A tyrosine on a surface loop is the landmark of this site on the CBM6 domain of endo-1,4-beta-xylanase A from Thermoclostridium stercorarium. The binder is an antibody Fv, numbered sequentially along each chain. All structures and binding effects here are model predictions, and experiments might show otherwise.

Target sequence: SIIEAEEYNSTNSSTLQVIGTPNNGRGIGYIENGNTVTYSNIDFGSGATGFSATVATEVNTSIQIRSDSPTGTLLGTLYVSSTGSWNTYQTVSTNISKITGVHDIVLVFSGPVNVDNFIFS

Starting design: VH: QVQLVQSGAEVKKPGSSVKVSCKASGGSFSKHPVNWVRQAPGQGLEWMGGIFPFFGIINYAQKFQGRVTITADKSTSTAYMELSSLRSEDTAVYYCARSEKLEKGKLWELDVWGQGTTVTVSS VL: QSVLTQPPSASGTPGQRVTISCSGSSSNIGFAFINWYQQLPGTAPKLLIYDNNKRPSGVPDRFSGSKSGTSASLAISGLQSEDEADYYCAAAVPQELRVVFGGGIKLTVL

A model of the two together, with the target as the first chain:
């Protein structure tokens, strides 16, 4: 149920990079405002109502969670406060509108943030 | 297909500065970090610093902090490295290097290298 | 500060398998994407392995890389005389716009 951020299917970003994360992990970084990252064929089964991401950033920013396209249904917005450094990771959570069955998920970024992984619950 | 062409060899006196240029041709420039690496005679490779022109982000190796300045000019697709307060141990070949292509999240392999610029520091 | 340690030299005979090591710490290898470079005398380095174990187009499959914990290795099977060169490991840390080279190892083919 944990989704690795670097295992995305598509992105509109021309600057996004796969980066190293703690404990020999990987994630994504070099993200700019307006970048979108798509994860295809996520099976929510009987439903998910929560979203959590493990992130690092030196700025306050947000991540929209949208279904099926970059302009699809907005499920929720994760607000991320600065974690103090680009290598200090914290898990941040939000509630989302219930989603069931198989969907693509698009993360829409409003600014720079490093993402190690995320999970729906 | 991208080529990195560096400025020519320099002979410098101790205490002076040198500025080496690195022009990218045959490919894009601003979204590729450019790295500077030197090699003294008979010695290994030594990373000096790098610049990501699109973001305007620069980082220097600790050894060179305070003596090196790395810049980029997007309009001419050229990166520069300037090393000040030169000493005899700064005698080396100086390389610029970057990735060749924008591929899914892969900009950190140095697969395109300039021809090298020999800087000799002698009195 | 970050140091990647390589033995200063290694040797082998044609057809032999040799392994070249690169040692570091969790702070330089654990975060990093390990690349390997081959340098022939009088030339610029050439990328041999990237992202720990991937080969660029044109690099023979007898070259292989691996990373485990705080160590990285380059293996050369079927050693050939043309493999005589200097080999460098490098740790790329994209999130910090930083690269660290090992000291290099001279491989002699006897």
């Amino acid at each position: 149920s944990i989704i690795e951020a670097e295992e995305y299917n598509s992105t509109n970003s021309s600057t996004l990079q796969v980066i190293g994360t703690p404990n020999n992990g990987r994630g994504i970084g070099y993200i700019e405002n307006g970048n979108t990252v798509t994860y295809s064929n996520i099976d929510f089964g009987s439903g998910a109502t929560g979203f959590s991401a493990t992130v690092a950033t030196e700025v306050n920013t947000s991540i929209q969670i949208r279904s099926d396209s970059p302009t699809g249904t907005l499920l929720g917005t994760l607000y991320v406060s600065s974690t103090g450094s680009w290598n200090t990771y914290q898990t941040v959570s939000t509630n989302i509108s219930k989603i069931t069955g198989v969907h693509d998920i698009v993360l829409v970024f409003s600014g720079p943030v490093n993402v190690d992984n995320f999970i729906f619950s | 297909q991208v080529q990195l062409v560096q400025s020519g060899a320099e002979v410098k006196k101790p205490g002076s500065s040198v500025k080496v240029s690195c022009k990218a041709s045959g490919g894009s420039f601003s979204k590729h970090p450019v790295n500077w690496v030197r090699q003294a005679p008979g010695q290994g490779l030594e990373w000096m610093g790098g610049i990501f022109p699109f973001f305007g982000i620069i980082n220097y190796a600790q050894k060179f902090q305070g003596r090196v300045t790395i810049t980029a000019d997007k309009s001419t697709s050229t990166a520069y490295m300037e090393l000040s307060s030169l000493r005899s141990e700064d005698t080396a070949v100086y390389y610029c290097a970057r990735s060749e292509k924008l591929e899914k999240g892969k900009l950190w392999e140095l697969d395109v290298w300039g021809q090298g610029t020999t800087v000799t520091v002698s009195s | 500060q970050s140091v990647l340690t390589q033995p200063p030299s290694a040797s082998g005979t044609p057809g032999q398998r040799v392994t070249i090591s690169c040692s570091g710490s969790s702070s330089n290898i654990g975060f990093a994407f390990i690349n390997w470079y081959q340098q022939l005398p009088g030339t610029a380095p050439k990328l041999l392995i990237y992202d720990n174990n991937k080969r660029p187009s044109g690099v023979p499959d007898r070259f292989s890389g691996s990373k485990s914990g705080t160590s990285a290795s380059l293996a050369i099977s079927g050693l050939q005389s043309e493999d005589e060169a200097d080999y460098y490991c490098a740790a790329a840390v994209p999130q910090e716009l930083r690269v660290v080279f090992g000291g290099g190892i001279k491989l002699t083919v006897l």

That tyrosine, target Tyr30, starts out against heavy Phe52 and Phe55 and hydrogen-bonds to the backbone of light Pro94. Heavy Trp108, light Phe33 and light Gln95 lie along the target strand from Gln17 to Gly20, while light Asp51 forms a salt bridge with target Arg26.

## Round 1

Heavy Lys104Met (CDR-H3) with light Asn52Ala (CDR-L2) is predicted to be neutral and is not kept. The lysine lies against target Tyr8 and hydrogen-bonds to its backbone. Methionine cannot donate that bond and settles on target Ser14, Thr15 and Leu16, perhaps an even trade. The light edit removes only a faint contact with target Arg26.

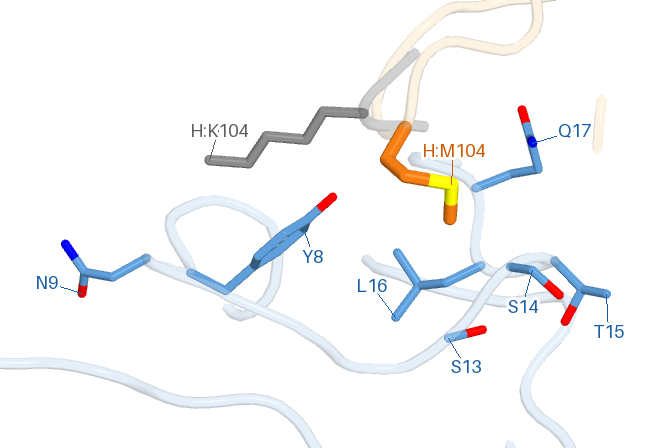
Heavy Lys104Met, with the old side chain gray, the new one orange, and target residues including Tyr8, Ser14, Thr15 and Leu16 blue. Here and below, any dashes link polar atoms that lie close in one sampled model; the discussion ignores those that don't recur across predictions.

## Round 2

Heavy Ser99Ala (CDR-H3) comes out slightly ahead in the prediction and becomes the current lead. Neither residue has a lasting contact with the target, so the interface does not explain why losing the hydroxyl helps.

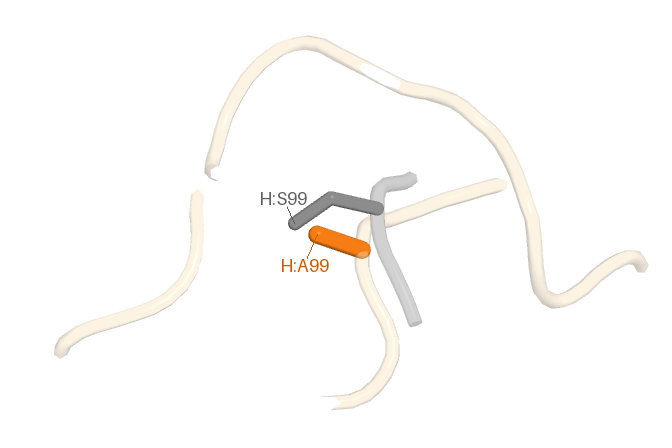
Heavy Ser99Ala, with no target residue close enough to draw.

## Round 3

Heavy Pro33Ile (CDR-H1) with light Ile29Val (CDR-L1) is computed to be unfavorable, and both are dropped. Neither position engages the target before or after. Heavy Trp108 even gains a hydrogen bond to the target Val18 backbone, leaving the decline unexplained.

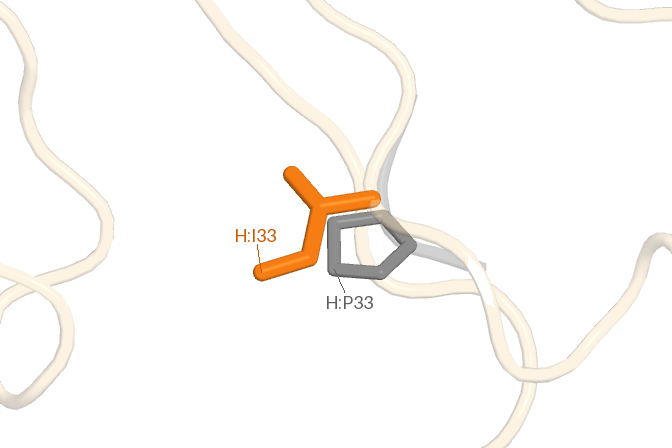
Heavy Pro33Ile, with no target residue in drawing range.

## Round 4

Heavy Glu109Gln (CDR-H3) with light Ala92Ser (CDR-L3) is predicted to be beneficial, and both join the current lead. One removes a charge and the other adds a hydroxyl, without steady target contact at either position. However, heavy Leu107 and light Leu97 now reach target Tyr30, suggesting an indirect effect on the loops. Either edit could be responsible.

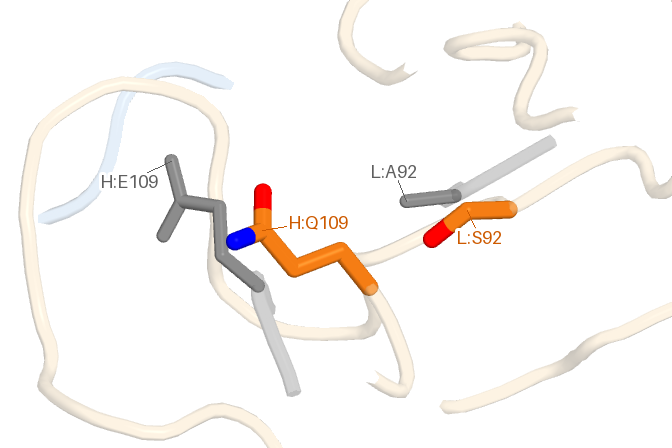
Heavy Glu109Gln and light Ala92Ser, with no target residue near enough to show.

## Round 5

With heavy Lys104Val and light Phe33His (CDR-L1), the design is less likely to bind, by the model, and is set aside. Valine trades the lysine's contacts with target Tyr8 and Val18 for Ser14 and Leu16, and the binder shifts. The phenylalanine covers target Val18, Ile19, Gly20 and Arg26, whereas the more polar histidine only grazes Arg26. Lost hydrophobic packing is a plausible cause, though the edits are not separated.

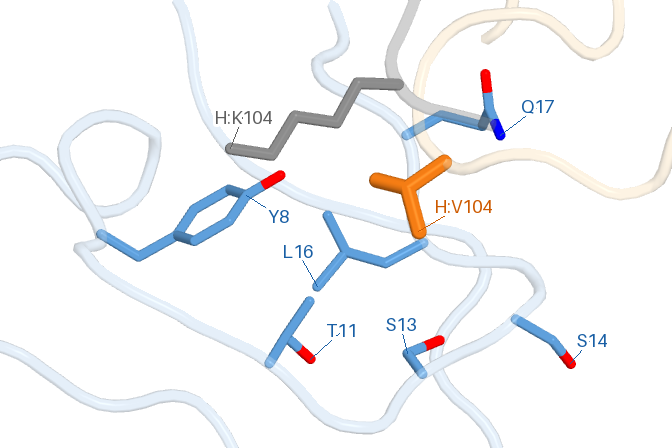
Heavy Lys104Val near target Tyr8, Ser14 and Leu16, with the old binder laid onto the new pose.

## Round 6

Heavy Lys31Asn (CDR-H1) with light Phe31Tyr (CDR-L1) scores level with the current lead, which stays. Asparagine gives up the lysine's packing against target Ser14 and Thr15 but still hydrogen-bonds to Ser14, through that residue's backbone. Tyrosine preserves the ring's contacts with target Thr21 and Pro22 and adds Asn87. These small changes may offset each other.

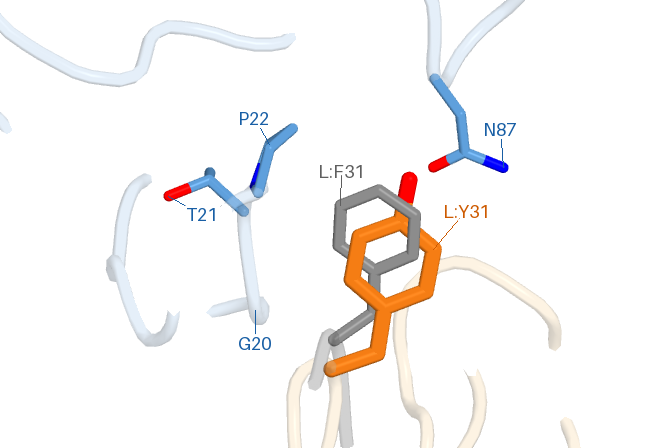
Light Phe31Tyr beside target Gly20, Thr21, Pro22 and Asn87.

## Round 7

Light Phe31Ala is predicted to be neutral and is not adopted. Removing the ring ends the packing against target Thr21 and Pro22, leaving marginal contact with Gly20 and Asn24. Either the ring contributes little, or changes elsewhere compensate, such as a new hydrogen bond from heavy Trp108 to target Gln17.

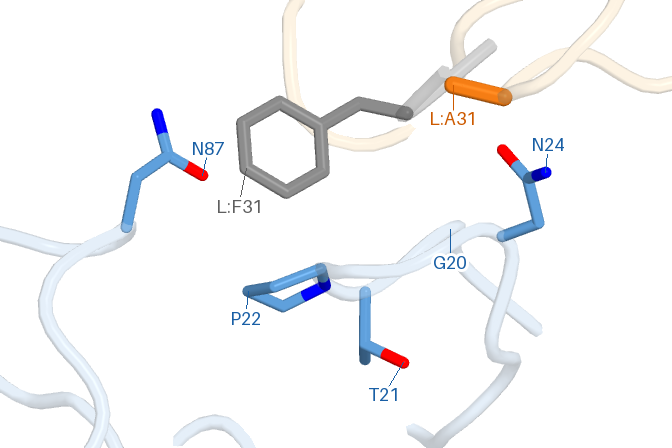
Light Phe31Ala with target Gly20, Thr21, Pro22 and Asn24.

## Round 8

Heavy Ile58Thr (CDR-H2) comes out even in the prediction, so the current lead stands. Neither side chain holds a target contact, which may be why a smaller, more polar residue is tolerated.

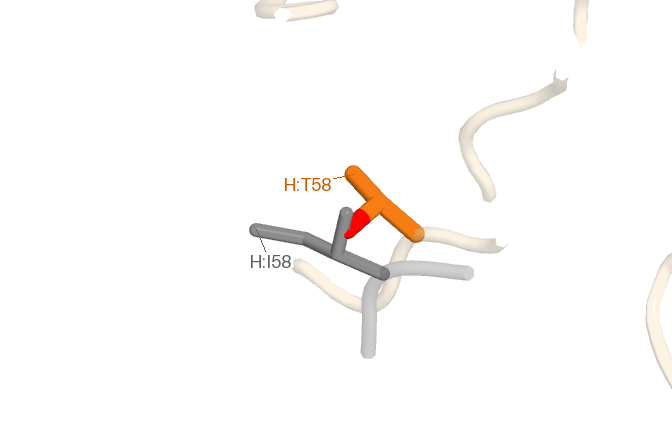
Heavy Ile58Thr, with no target residue close enough to appear.

## Round 9

Heavy Leu107Gln (CDR-H3) with light Glu96Val (CDR-L3) is predicted to be strongly deleterious and is discarded. In the current lead, the leucine rests on target Gln17 and Tyr30, and the glutamate hydrogen-bonds to target Asn87. The edits make a packing residue polar and remove a hydrogen-bonding group, and either could be costly. The model cannot place this variant reliably, so its contacts are unknown.

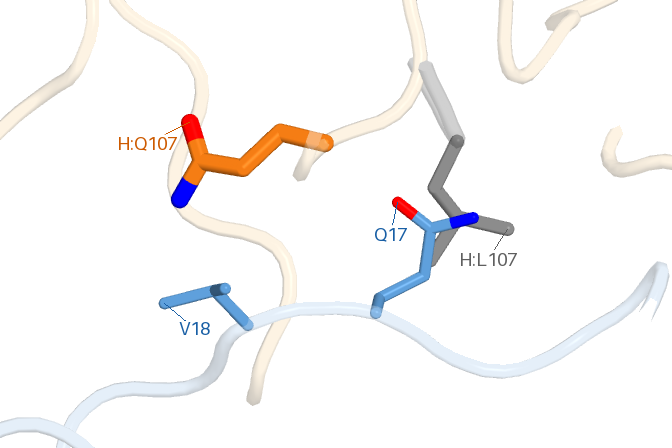
Heavy Leu107Gln near target Gln17 and Val18, with the old binder overlaid on the new pose.

## Round 10

Heavy Lys104Ile with light Phe31Tyr scores far below the current lead and is dropped. Isoleucine keeps the lysine's packing against target Tyr8 and Val18, but the tyrosine now only skims the surface around target Thr21. Target Tyr30 also loses heavy Leu107 and light Leu97. Since the same tyrosine is tolerated in round 6, suspicion falls on the branched, uncharged isoleucine or on the combination.

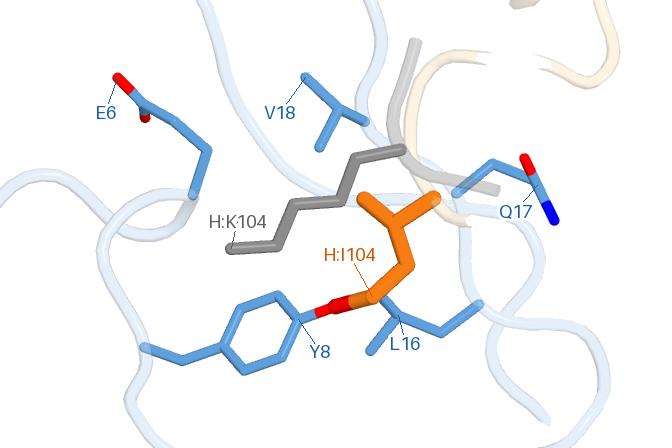
Heavy Lys104Ile with target Glu6, Tyr8 and Val18.

## Round 11

Heavy Phe52Ile (CDR-H2) with light Phe33Tyr is computed to be highly unfavorable, and neither is kept. The first removes an aromatic partner of target Tyr30. The second adds a hydroxyl to the ring covering target Val18 and Ile19, where a polar group may fit poorly. No dependable pose emerges, so both explanations remain tentative.

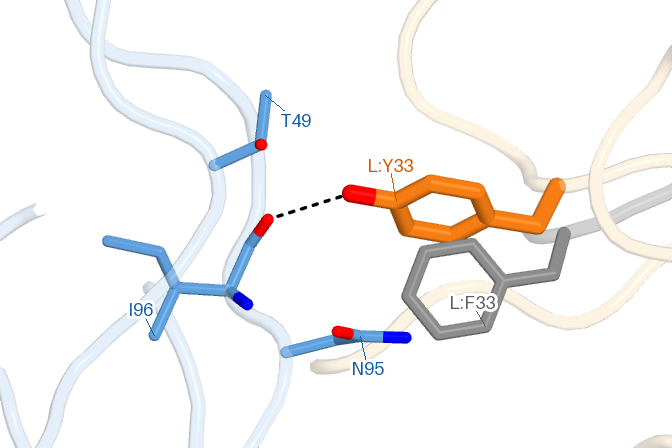
Light Phe33Tyr near target Thr49, Asn95 and Ile96, with the old binder laid onto the new pose.

## Round 12

Heavy Pro33Ile with heavy Leu110Ile (CDR-H3) comes out ahead in the prediction and becomes the current lead. Neither original residue holds a target contact, and afterward heavy Ile33 merely brushes target Gln17. The pose shifts, however: heavy Lys104 leaves target Tyr8 and Val18, while heavy Lys106 lies against Tyr8 and hydrogen-bonds to the target backbone at Glu6 and Tyr8.

Lysine suits such a spot, with a hydrocarbon stem for the ring and an amine for backbone carbonyls, which may explain the gain. Heavy Pro33Ile is also part of the unfavorable pair in round 3, so it cannot be credited alone.

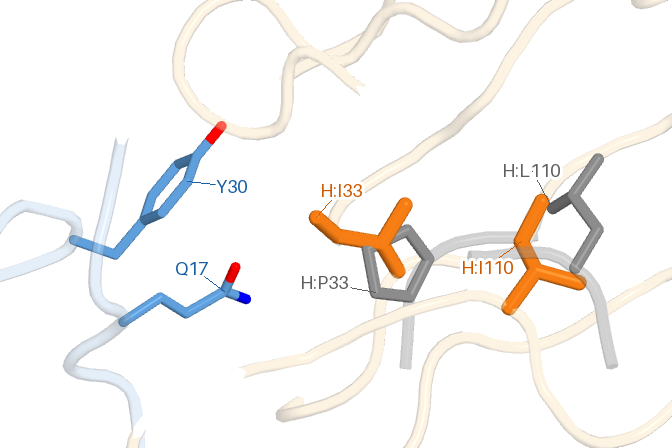
Heavy Pro33Ile and heavy Leu110Ile with target Gln17 and Tyr30.

## Round 13

Heavy Ile33Ser with light Asn52Gln falls far behind in the prediction and is not retained. Serine loses the slight contact with target Gln17, while glutamine stays as marginal to target Arg26 as asparagine. More tellingly, heavy Lys106 loses its hold on target Glu6 and Tyr8. Bulk at heavy position 33 may support that arrangement, but this pair does not isolate it.

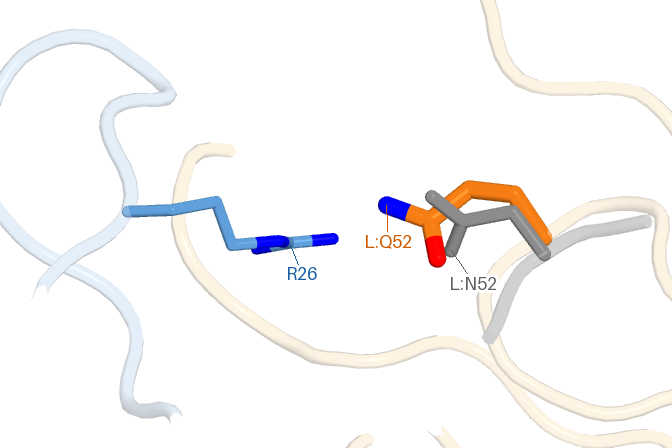
Light Asn52Gln beside target Arg26.

## Round 14

Heavy Gly105Met with heavy Trp108Tyr, both in CDR-H3, is much less likely to bind, by the model, and the current lead stands. Where glycine only grazes target Tyr8 and Leu16, methionine gains packing and a backbone hydrogen bond with Val18. But tyrosine loses the tryptophan's contact with target Gln17 and its bond to the Leu16 backbone, and heavy Lys106 releases target Glu6 and Tyr8. The losses appear to outweigh the gains.

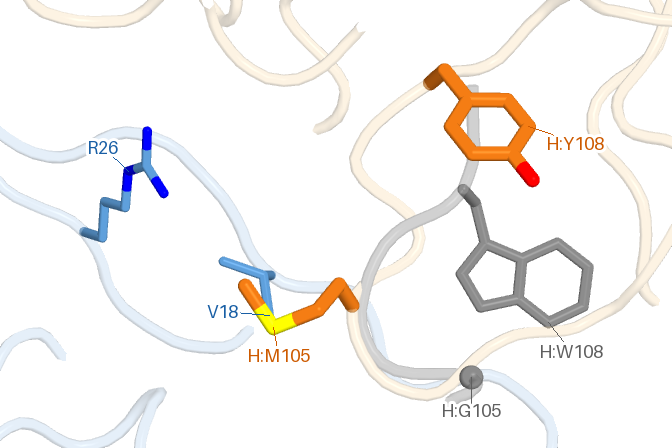
Heavy Gly105Met and heavy Trp108Tyr near target Val18 and Arg26, with the old binder overlaid on the new pose.

## Round 15

Heavy Trp108Tyr with light Pro94Val (CDR-L3) is predicted to be strongly deleterious and is dropped. Valine keeps the backbone bond to target Tyr30 and adds packing against Ile19 and Tyr30. The new tyrosine reaches target Gln17 and Tyr30 but lacks the indole's bond to Leu16, and heavy Lys106 again leaves target Glu6 and Tyr8. The repeated pattern points toward tryptophan mattering, although it is never replaced alone.

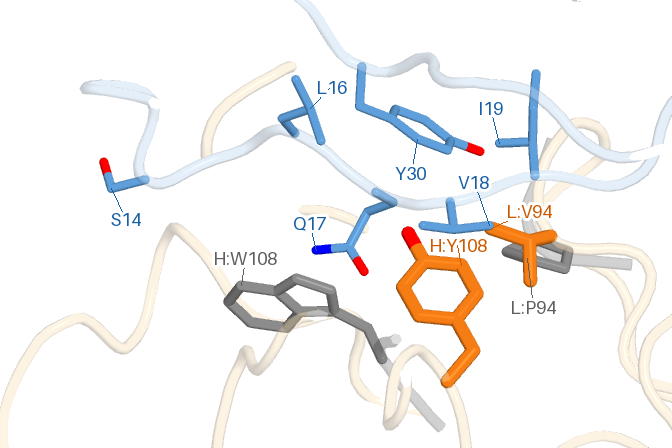
Light Pro94Val and heavy Trp108Tyr with target Leu16, Gln17, Ile19 and Tyr30.

## Round 16

Light Pro94Met scores below the current lead, so proline stays. The backbone hydrogen bond to target Tyr30 survives, but the longer side chain adds no contact, and heavy Lys106 loses its backbone pairing with target Val18. Proline's rigidity may help hold the loops in place.

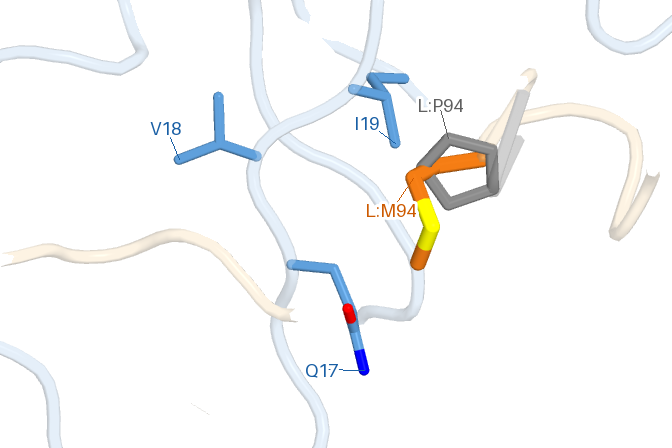
Light Pro94Met near target Gln17, Val18 and Ile19.

## Round 17

Light Asn52Asp with light Gln95Asn (CDR-L3) is computed to be unfavorable and is set aside. Despite its charge, aspartate remains at the fringe of target Arg26 and forms no salt bridge. Light Asn95 stays on target Ile19 and gains a backbone bond to Tyr30, but loses the glutamine's packing and hydrogen bond at target Gly20. Its shorter reach is a plausible cause.

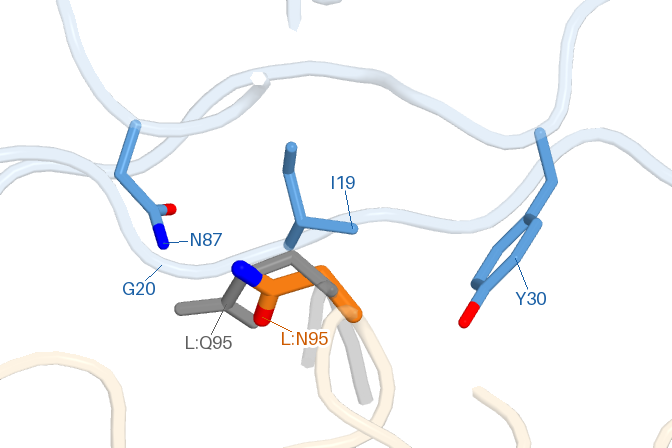
Light Gln95Asn with target Ile19, Gly20, Tyr30 and Asn87.

## Round 18

Heavy Phe55Asn (CDR-H2) with light Gly30Lys (CDR-L1) is predicted to be neutral and is not carried forward. Asparagine gives up the ring's packing against target Thr15 and Tyr30 and only brushes Glu32. Heavy Phe52 picks up target Thr15 and heavy Ile33 picks up target Tyr30, possibly compensating. The lysine, like the glycine, hardly meets target Asn24.

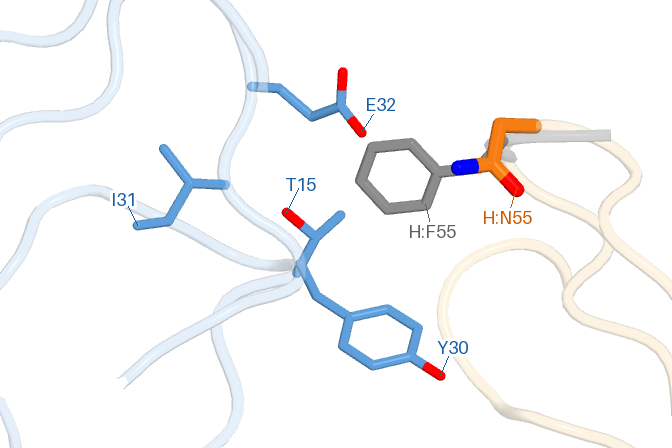
Heavy Phe55Asn beside target Thr15, Tyr30, Ile31 and Glu32.

## The final design

The best design is the lead from round 12, which comes out far ahead of the start in the prediction and has a confidently modelled interface. It carries heavy Pro33Ile, Ser99Ala, Glu109Gln and Leu110Ile, plus light Ala92Ser.

Final sequence: VH: QVQLVQSGAEVKKPGSSVKVSCKASGGSFSKHIVNWVRQAPGQGLEWMGGIFPFFGIINYAQKFQGRVTITADKSTSTAYMELSSLRSEDTAVYYCARAEKLEKGKLWQIDVWGQGTTVTVSS VL: QSVLTQPPSASGTPGQRVTISCSGSSSNIGFAFINWYQQLPGTAPKLLIYDNNKRPSGVPDRFSGSKSGTSASLAISGLQSEDEADYYCAASVPQELRVVFGGGIKLTVL

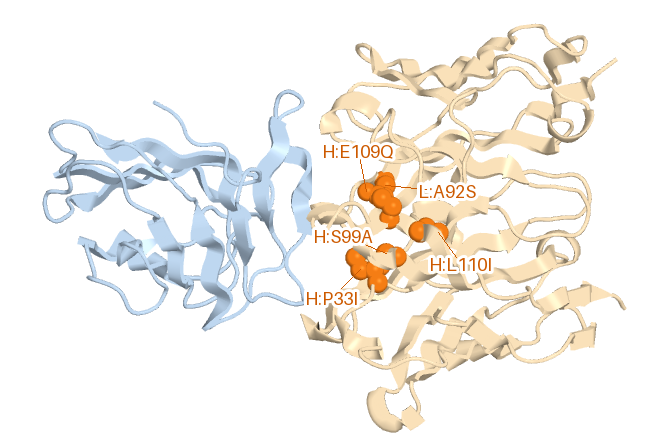
The whole final complex, with the target pale blue, the binder pale orange, and side chains that differ from the start as orange spheres.

## What this target wants

The predictions favor a binder that hydrogen-bonds to the target's exposed backbone while covering the side chains beside it. That means a lysine at heavy 106 for target Glu6, Tyr8 and Val18, a tryptophan at heavy 108 for target Leu16 and Gln17, and a glutamine at light 95 long enough for target Gly20.

They also favor nonpolar cover, with heavy Phe52 on target Tyr30, heavy Leu107 and light Phe33 around target Val18, and a rigid proline at light 94. Acidic light Asp51 and Glu96 meet target Arg26 and Asn87, respectively. Most of this evidence comes from paired edits, and the roles of heavy Lys106 and light Asp51 are inferred from contacts.

Heavy 31, 55 and 58 and light 30 and 31 show room for change. The predictions argue against reshaping the central aromatics, swapping polar and nonpolar character at heavy 107 and light 96, or pairing other edits with valine or isoleucine at heavy 104. Every predicted gain comes from modest edits at loop positions with little or no target contact, which probably adjust how the contacting residues sit.